The target was the fluoroacetyl-CoA-specific thioesterase-like domain-containing protein from Synergistota.

Target sequence: MIDLSEFLQPGMTGEVKKTVDIDDTIGTSSPYLNQYLSTSACASLAVSAAMAATEGRLPEGYLSVGRRLDLEHHVPAKIGTTVIVTATLRELRGNRLLFDVVASDALGVVFKAVNERAVVNRIGLEERGEERANQLKELRQKL

Starting minibinder sequence: GPILTVDATVERDPATGNIVVTLDVTKRDARGRIRTVEIRRNLGPRPSAAAIRRAIRSGTRMARSLL

Structure prediction before any mutation:
């Protein structure tokens, strides 16, 4: 049984600083939003910041996987805006990590998020994924 | 094709005593468009050399996925 408190502690941070470009606006079907940082890009930045905080300190053979993401847009961010995204480890609960994420431009908060991640064994994750894929393949063959 | 430039710095934060790895990653695509991301990772007060190298490698992969 692995004890994550040996490797991680609340208050650890990771940070991603990115200037919004056209690829960060892709993912919206609204023509009025194609010049702004998309929700999907915000999600990627939030997850990357959380992983930056703790992934490098996980014991060998372990990785984190996403479980929940709660994301709240505060203000739009146009192409050319530089956003700083900081994730802070709020707590550890068993194999779960809970992150507070704040993204800001020069004037204030652009978005906030809460990301819950689970630390899992890489081999175990691969086995569960393969099992699911085999079950789906068998179902398709019966149709 | 796209050209990726990675500038890694390793510093001790005097306020906390922690070692911080900062990755400044720039991508120039074939059309000349330049995109940048900076990733900062706190590795605690006494990371091993191997931990620092892992942080740089994984941070580079992360930056690549964002650019």
């Amino acid at each position: 049984m692995i004890d994550l408190s040996e490797f991680l502690q609340p208050g650890m941070t990771g940070e991603v600083k990115k200037t919004v470009d056209i690829d960060d606006t892709i993912g919206t079907s609204s023509p009025y939003l194609n010049q702004y940082l998309s929700t999907s890009a915000c999600a990627s930045l939030a997850v990357s910041a959380a992983m930056a905080a703790t992934e490098g300190r996980l014991p060998e053979g372990y990785l984190s996987v996403g479980r929940r993401l709660d994301l709240e847009h505060h203000v739009p961010a146009k192409i050319g805006t530089t956003v700083i995204v900081t994730a802070t480890l709020r707590e550890l609960r068993g194999n779960r990590l809970l992150f507070d994420v704040v993204a800001s431009d020069a004037l204030g908060v652009v978005f906030k998020a809460v990301n819950e991640r689970a630390v899992v064994n890489r081999i175990g994750l691969e086995e569960r994924g393969e099992e699911r894929a085999n079950q789906l393949k068998e179902l398709r063959q019966k149709l | 094709g796209p050209i990726l430039t990675v500038d890694a710095t390793v510093e001790r934060d005097p306020a906390t005593g922690n070692i911080v790895v900062t990755l400044d990653v720039t991508k120039r695509d074939a059309r000349g468009r330049i995109r940048t991301v900076e990733i900062r990772r706190n590795l605690g007060p006494r990371p091993s050399a191997a931990a620092i190298r892992r942080a740089i490698r994984s941070g580079t992969r992360m930056a690549r996925s964002l650019l």

All structures and binding effects described here are computed predictions, and none should be taken as an experimental finding.

## Variant 1: R41E

The first substitution was R to E at position 41, in the binder's third strand. The arginine had rested against target A52 and donated hydrogen bonds to the backbone of target M51 and A52. Applied to the starting design, the substitution yielded a far looser predicted binder.

The variant could not be placed reliably on the target, so its contacts were unknown. A plausible explanation is that a carboxylate cannot donate hydrogen bonds to backbone carbonyls and is costly to bury beside them. The starting design remained the incumbent, the best design so far and the basis of the next variant.

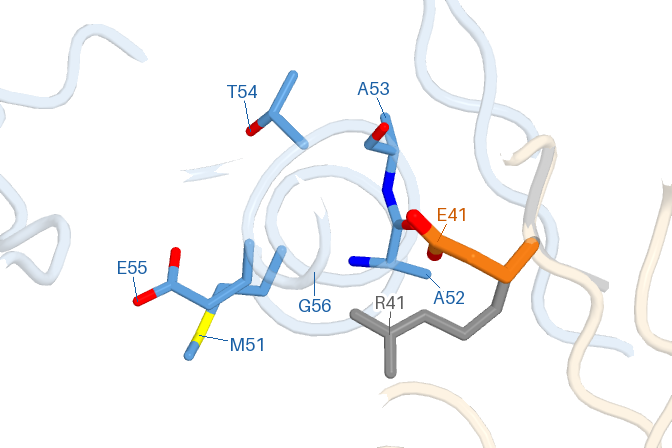
R41E laid onto the earlier pose near target M51, A52 and E55, with the old side chain in gray, the new one in orange and target residues in blue. The close-ups each come from a single predicted structure, whose polar contacts are dashed; the text goes by what most predictions agree on, which may be fewer bonds.

## Variant 2: V37F

V to F at position 37 replaced a third-strand valine that lay against target K18. When introduced into the incumbent, it impaired predicted binding.

The phenylalanine only grazed target V16, K17 and K18, and the binder shifted. Its R35 lost a salt bridge to target D23 and approached the like charge of target K18, while its D29 came close to target D23. The ring was probably too bulky for the valine's place, and it was not kept.

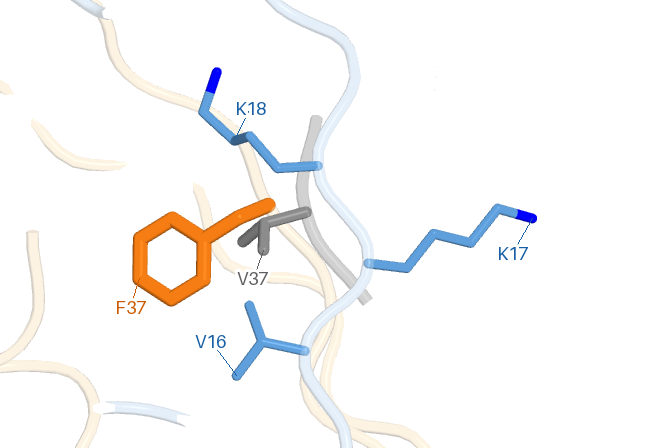
V37F beside target V16, K17 and K18.

## Variant 3: R35S

In the same strand, R to S at position 35 removed an arginine that leaned on target D21 and formed salt bridges with target D21 and D23. Against the target, this made for a better predicted binder.

The serine formed a hydrogen bond to target D21, and elsewhere binder R40 lost its salt bridge to target E15. The contacts alone did not explain the gain, although exposed salt bridges often contribute little, and a short side chain may have been cheaper to hold in place. This variant became the incumbent.

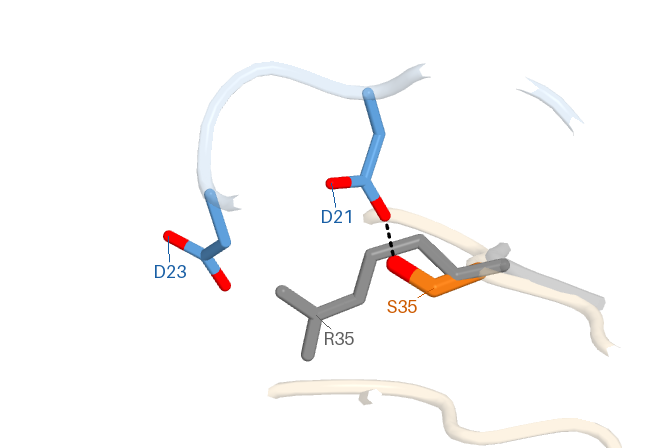
R35S with target D21 and D23.

## Variant 4: L66V

L to V at position 66 shortened a residue of the binder's helix that sat against S44, L45 and S48 of a target helix. The substitution yielded a binder predicted to hold the target more loosely.

Valine still reached target S44 and L45, but both it and binder M62 lacked the earlier packing against target S48. A new hydrogen bond from binder S65 to that serine apparently did not make up for the lost nonpolar contact. Leucine was retained.

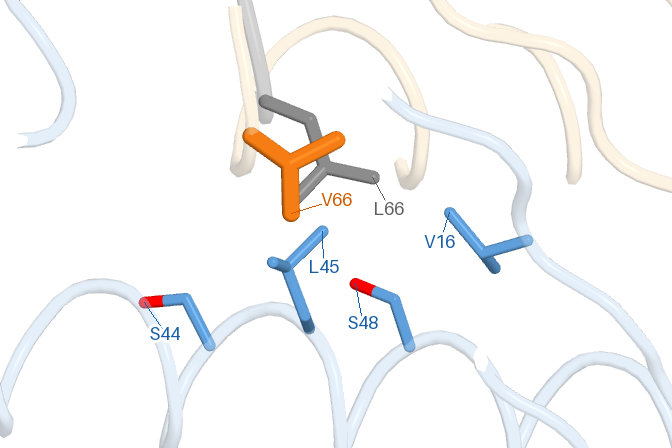
L66V among target V16, S44, L45 and S48.

## Variant 5: R41M

R to M at position 41 replaced an arginine that, in the incumbent, simply rested on target A52. Once introduced, the substitution improved modelled binding.

Methionine preserved that contact, and the neighbouring binder N42 gained hydrogen bonds to target R57 through both its backbone and its side chain. Taken with the glutamate result, this suggested a site suited to a flexible, uncharged side chain that packs without the cost of desolvating a charge. M41 was carried forward with S35.

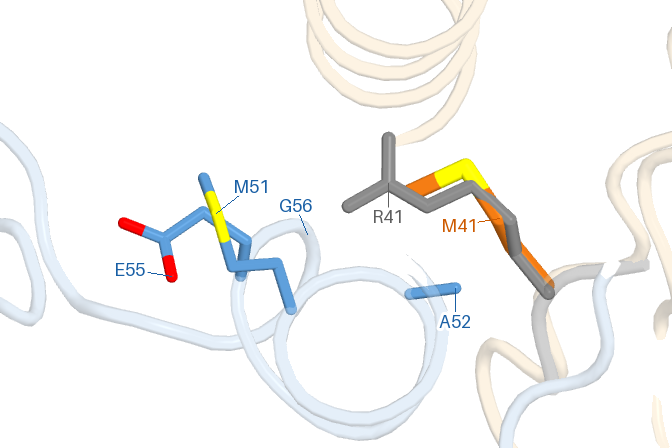
R41M near target M51, A52, E55 and G56.

## Variant 6: R33F

R to F at position 33 altered a third-strand residue that by then only brushed target I22 and D23. It made for an essentially unchanged binder in the predictions.

The phenylalanine found no lasting contact with the target. The arginine had probably contributed little at this edge of the interface, and the incumbent stood.

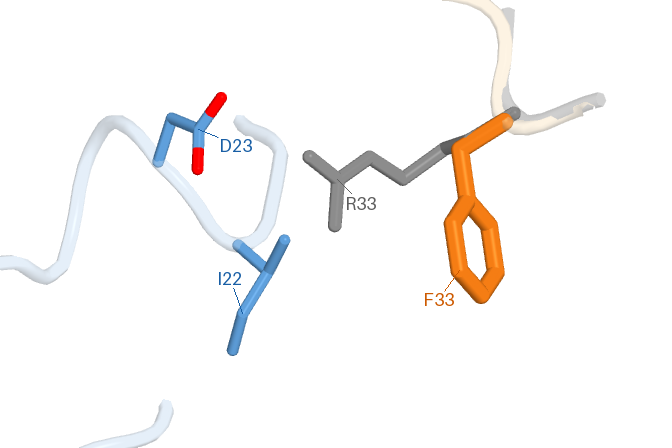
R33F with target I22 and D23.

## Variant 7: L43W

L to W at position 43 enlarged a third-strand residue that had only slight contact with target R57. Applied to the incumbent, it yielded a looser computed binder.

The tryptophan lay against target G56 and R57, and binder R54 gained a hydrogen bond to the backbone of target L58. However, binder N42 lost both its backbone and side-chain hydrogen bonds to target R57. The large ring seemed to gain its packing at the expense of its neighbour's polar contacts, and it was set aside.

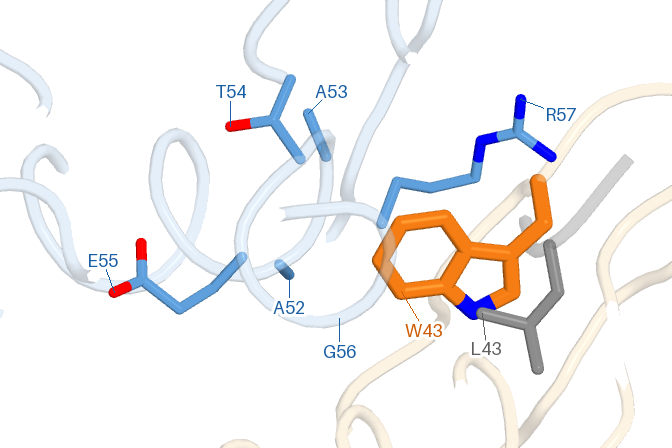
L43W alongside the target segment from A52 to R57.

## Variant 8: R40H

R to H at position 40 changed a strand residue that lay against target E15 and paired with it backbone to backbone. Its introduction had no appreciable effect on predicted binding.

Histidine kept both interactions, though binder N42 lost its backbone hydrogen bond to target R57. The tolerance probably arose because strand pairing uses main-chain atoms, which either residue supplies. The incumbent kept its arginine.

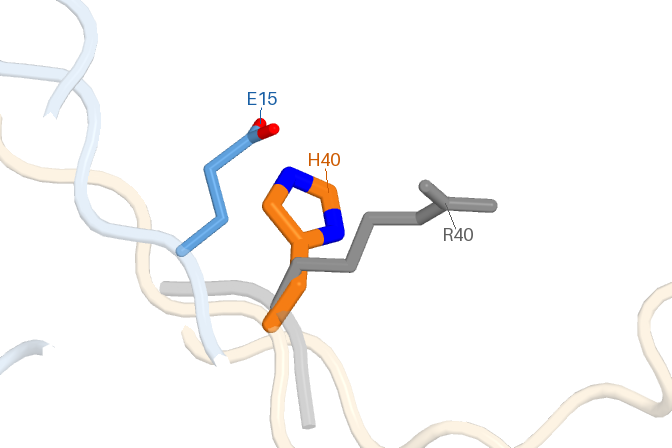
R40H next to target E15.

## Variant 9: G44R

G to R at position 44 added a long side chain where the binder's third strand had only skimmed target R57. Against the target, this made for a binder of about the same predicted strength.

The arginine formed a hydrogen bond to the backbone of target R57. Meanwhile, binder N42 traded its side-chain bond to that residue for one to the backbone of target T13, and binder M62 exchanged contact with target S48 for E55. The gains and losses may have cancelled, and glycine stayed.

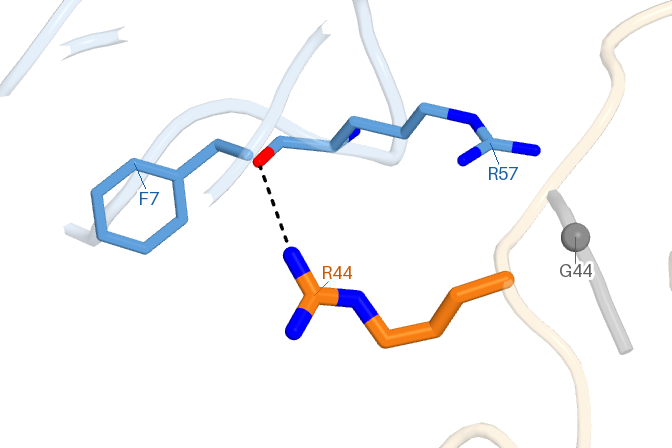
G44R with target F7 and R57.

## Variant 10: N42D

N to D at position 42 placed a negative charge on a strand residue whose backbone and side chain both formed hydrogen bonds with target R57. The substitution yielded a tighter predicted binder.

Aspartate retained the backbone bond and formed a salt bridge with the same arginine. Because aspartate and asparagine are nearly identical in shape, the likely benefit was added charge attraction within a geometry that already fitted. D42 joined S35 and M41 in the new incumbent.

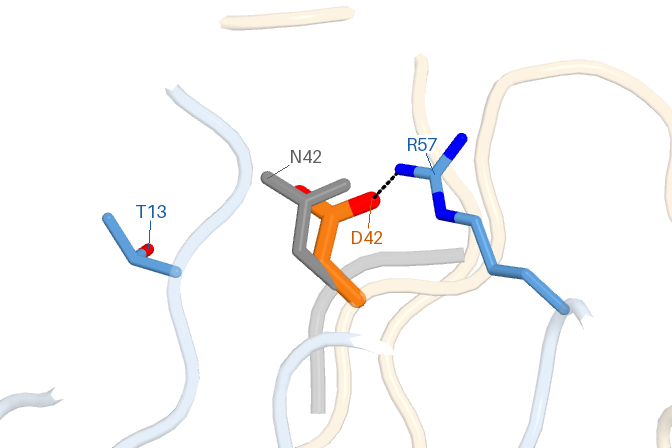
N42D with target T13 and R57.

## Variant 11: D42L

D to L at position 42 exchanged that aspartate, with its salt bridge and backbone hydrogen bond to target R57, for a nonpolar residue. When introduced into the incumbent, it impaired computed binding.

The leucine settled against target M12 and made a main-chain hydrogen bond with target A52, but both links to target R57 disappeared. This supported the inference that pairing with the arginine was worth more here than nonpolar contact. Aspartate was kept.

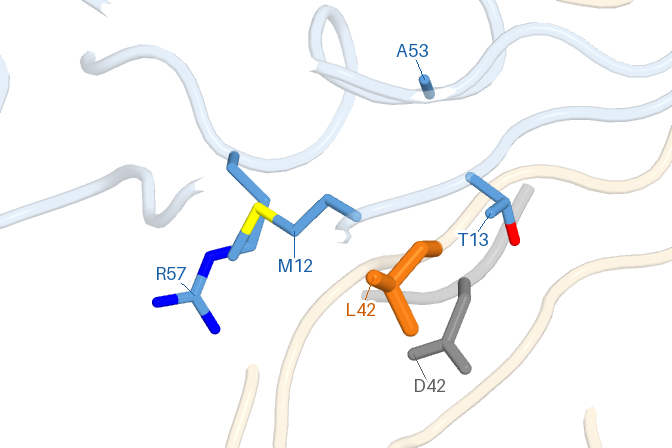
D42L among target M12, T13, A53 and R57.

## Variant 12: L43Q

L to Q at position 43 put a polar side chain in place of a leucine that now rested on target G56. It made for a binder whose expected affinity was about the same.

Glutamine formed a hydrogen bond to the backbone of target E55, and binder S58 also bonded to that glutamate. Among other changes, binder K27 lost a salt bridge to target D23. The position appeared to accept a polar residue of moderate size without profiting from it, so the incumbent was unchanged.

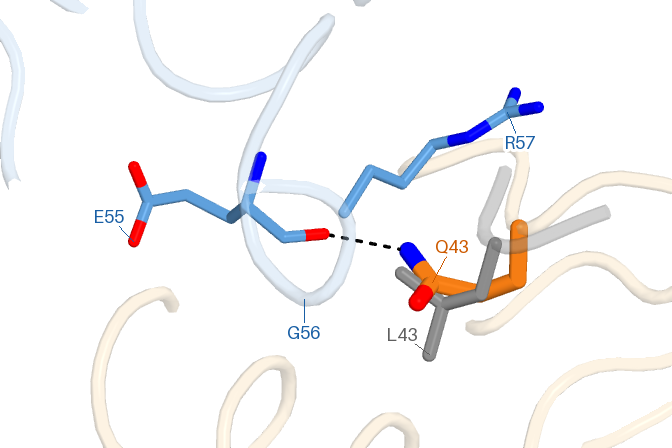
L43Q beside target E55, G56 and R57.

## Variant 13: I39Q

I to Q at position 39 replaced an isoleucine that sat against target V16, in the middle of the paired strands. Applied to the incumbent, it yielded a looser binder in the model.

Glutamine still touched target V16, but binder M62 lost contact with target S48. New contacts from binder S58 to target E55 and from binder L67 to target K18 evidently did not compensate. Isoleucine, being nonpolar and β-branched, probably suited both the strand and the facing valine better than an amide did, and it was retained.

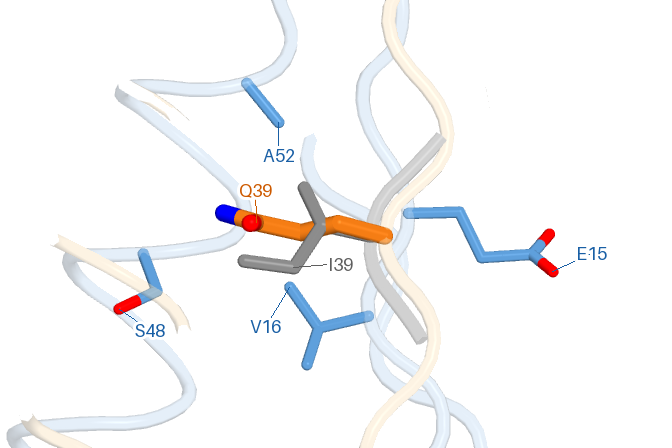
I39Q with target E15, V16, S48 and A52.

## Variant 14: M62N

M to N at position 62 shortened a helix residue that spanned target S48, M51 and A52. Introducing it left predicted binding about where it had been.

Asparagine engaged only target S48, lying against it and forming hydrogen bonds to its side chain and backbone. Binder K27 also lost its salt bridge to target D23. The new hydrogen bonds may have offset these losses, but with no net gain, methionine stayed.

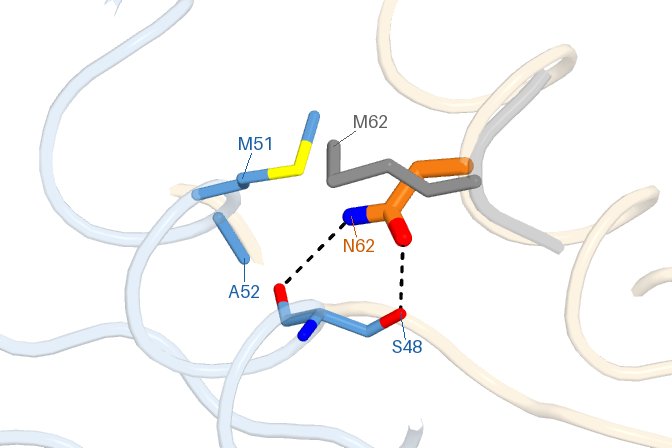
M62N facing target S48, M51 and A52.

## Variant 15: L43I

L to I at position 43 swapped the leucine lying on target G56 for its isomer. Against the target, this made for a comparable predicted binder.

Isoleucine made the same contact, and nothing changed elsewhere. Together with the glutamine and tryptophan variants, this suggested that avoiding bulk mattered more here than branching or polarity. The substitution was not carried forward.

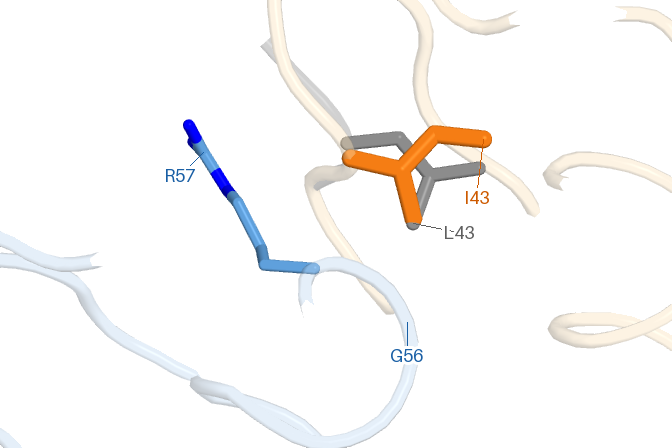
L43I beside target G56 and R57.

## Variant 16: L67I

L to I at position 67 altered the binder's C-terminal residue, which had glancing contacts with target K18, D21 and D23. It yielded a binder predicted to be equivalent to the incumbent.

Isoleucine merely brushed target K18. Neither isomer seemed engaged enough for its shape to matter, and leucine remained.

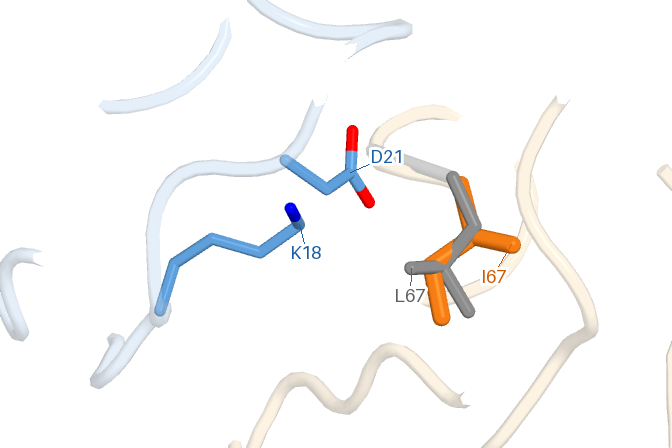
L67I near target K18 and D21.

## Variant 17: A30P

A to P at position 30 changed a binder loop residue that lightly touched target I22 and D23. When introduced, it had no clear effect on modelled binding.

Proline made no persistent contact with the target, although binder R33 came to rest against target I22. This peripheral loop apparently tolerated the more rigid residue without benefit, and the incumbent stood.

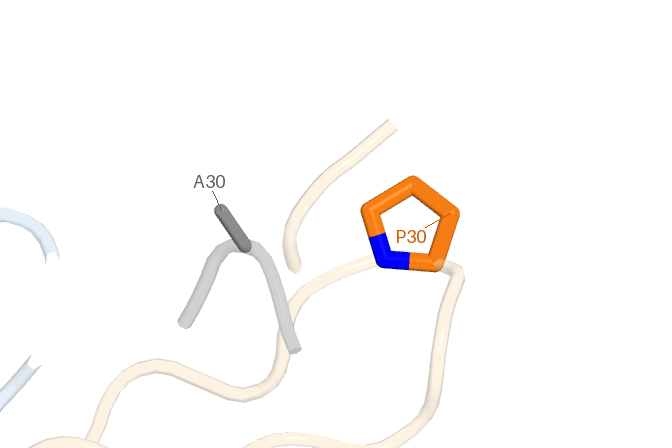
A30P, with the earlier binder laid onto the new pose and no target residue near enough to be drawn.

## The resulting design and the target's preferences

The best design overall carried three substitutions: R to S at position 35, R to M at position 41 and N to D at position 42. It was predicted to bind far better than the starting design, and its interface was modelled with confidence.

Final minibinder sequence: GPILTVDATVERDPATGNIVVTLDVTKRDARGRISTVEIRMDLGPRPSAAAIRRAIRSGTRMARSLL

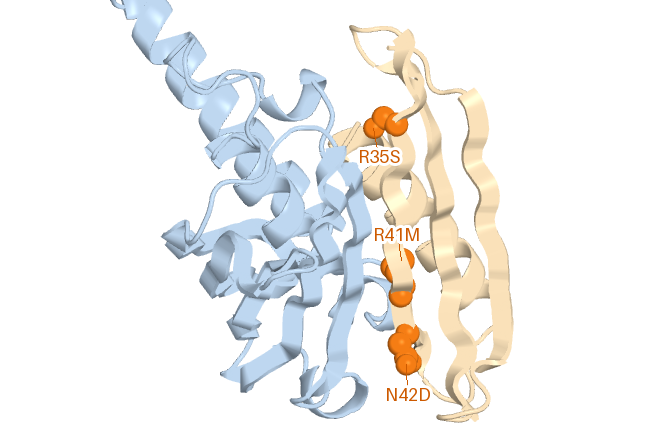
The whole final complex, with the target in pale blue, the binder in pale orange and the side chains that differ from the start as orange spheres.

The predictions favored a binder whose third strand paired with a target strand, through main-chain hydrogen bonds from binder positions 38 and 40 to target K17 and E15. Along this pairing they preferred nonpolar, β-branched side chains, with binder V37 against target K18 and binder I39 against target V16. On one side, they favored a small hydrogen-bond donor at binder position 35 for target D21. On the other, they favored a flexible, uncharged side chain at position 41 over target A52 and a carboxylate at position 42 for target R57.

In the binder's helix, position 66 did better with leucine's reach across target S44, L45 and S48, while position 62 could either pack or form hydrogen bonds. Binder positions 30, 33, 40, 44 and 67 were indifferent to the one substitution tried at each, and position 43 accepted the medium-sized side chains tried.

The predictions disfavored large aromatic rings at binder positions 37 and 43, a polar amide at 39, a nonpolar residue in place of the aspartate at 42, a shorter side chain at 66 and, most strongly, a negative charge at 41.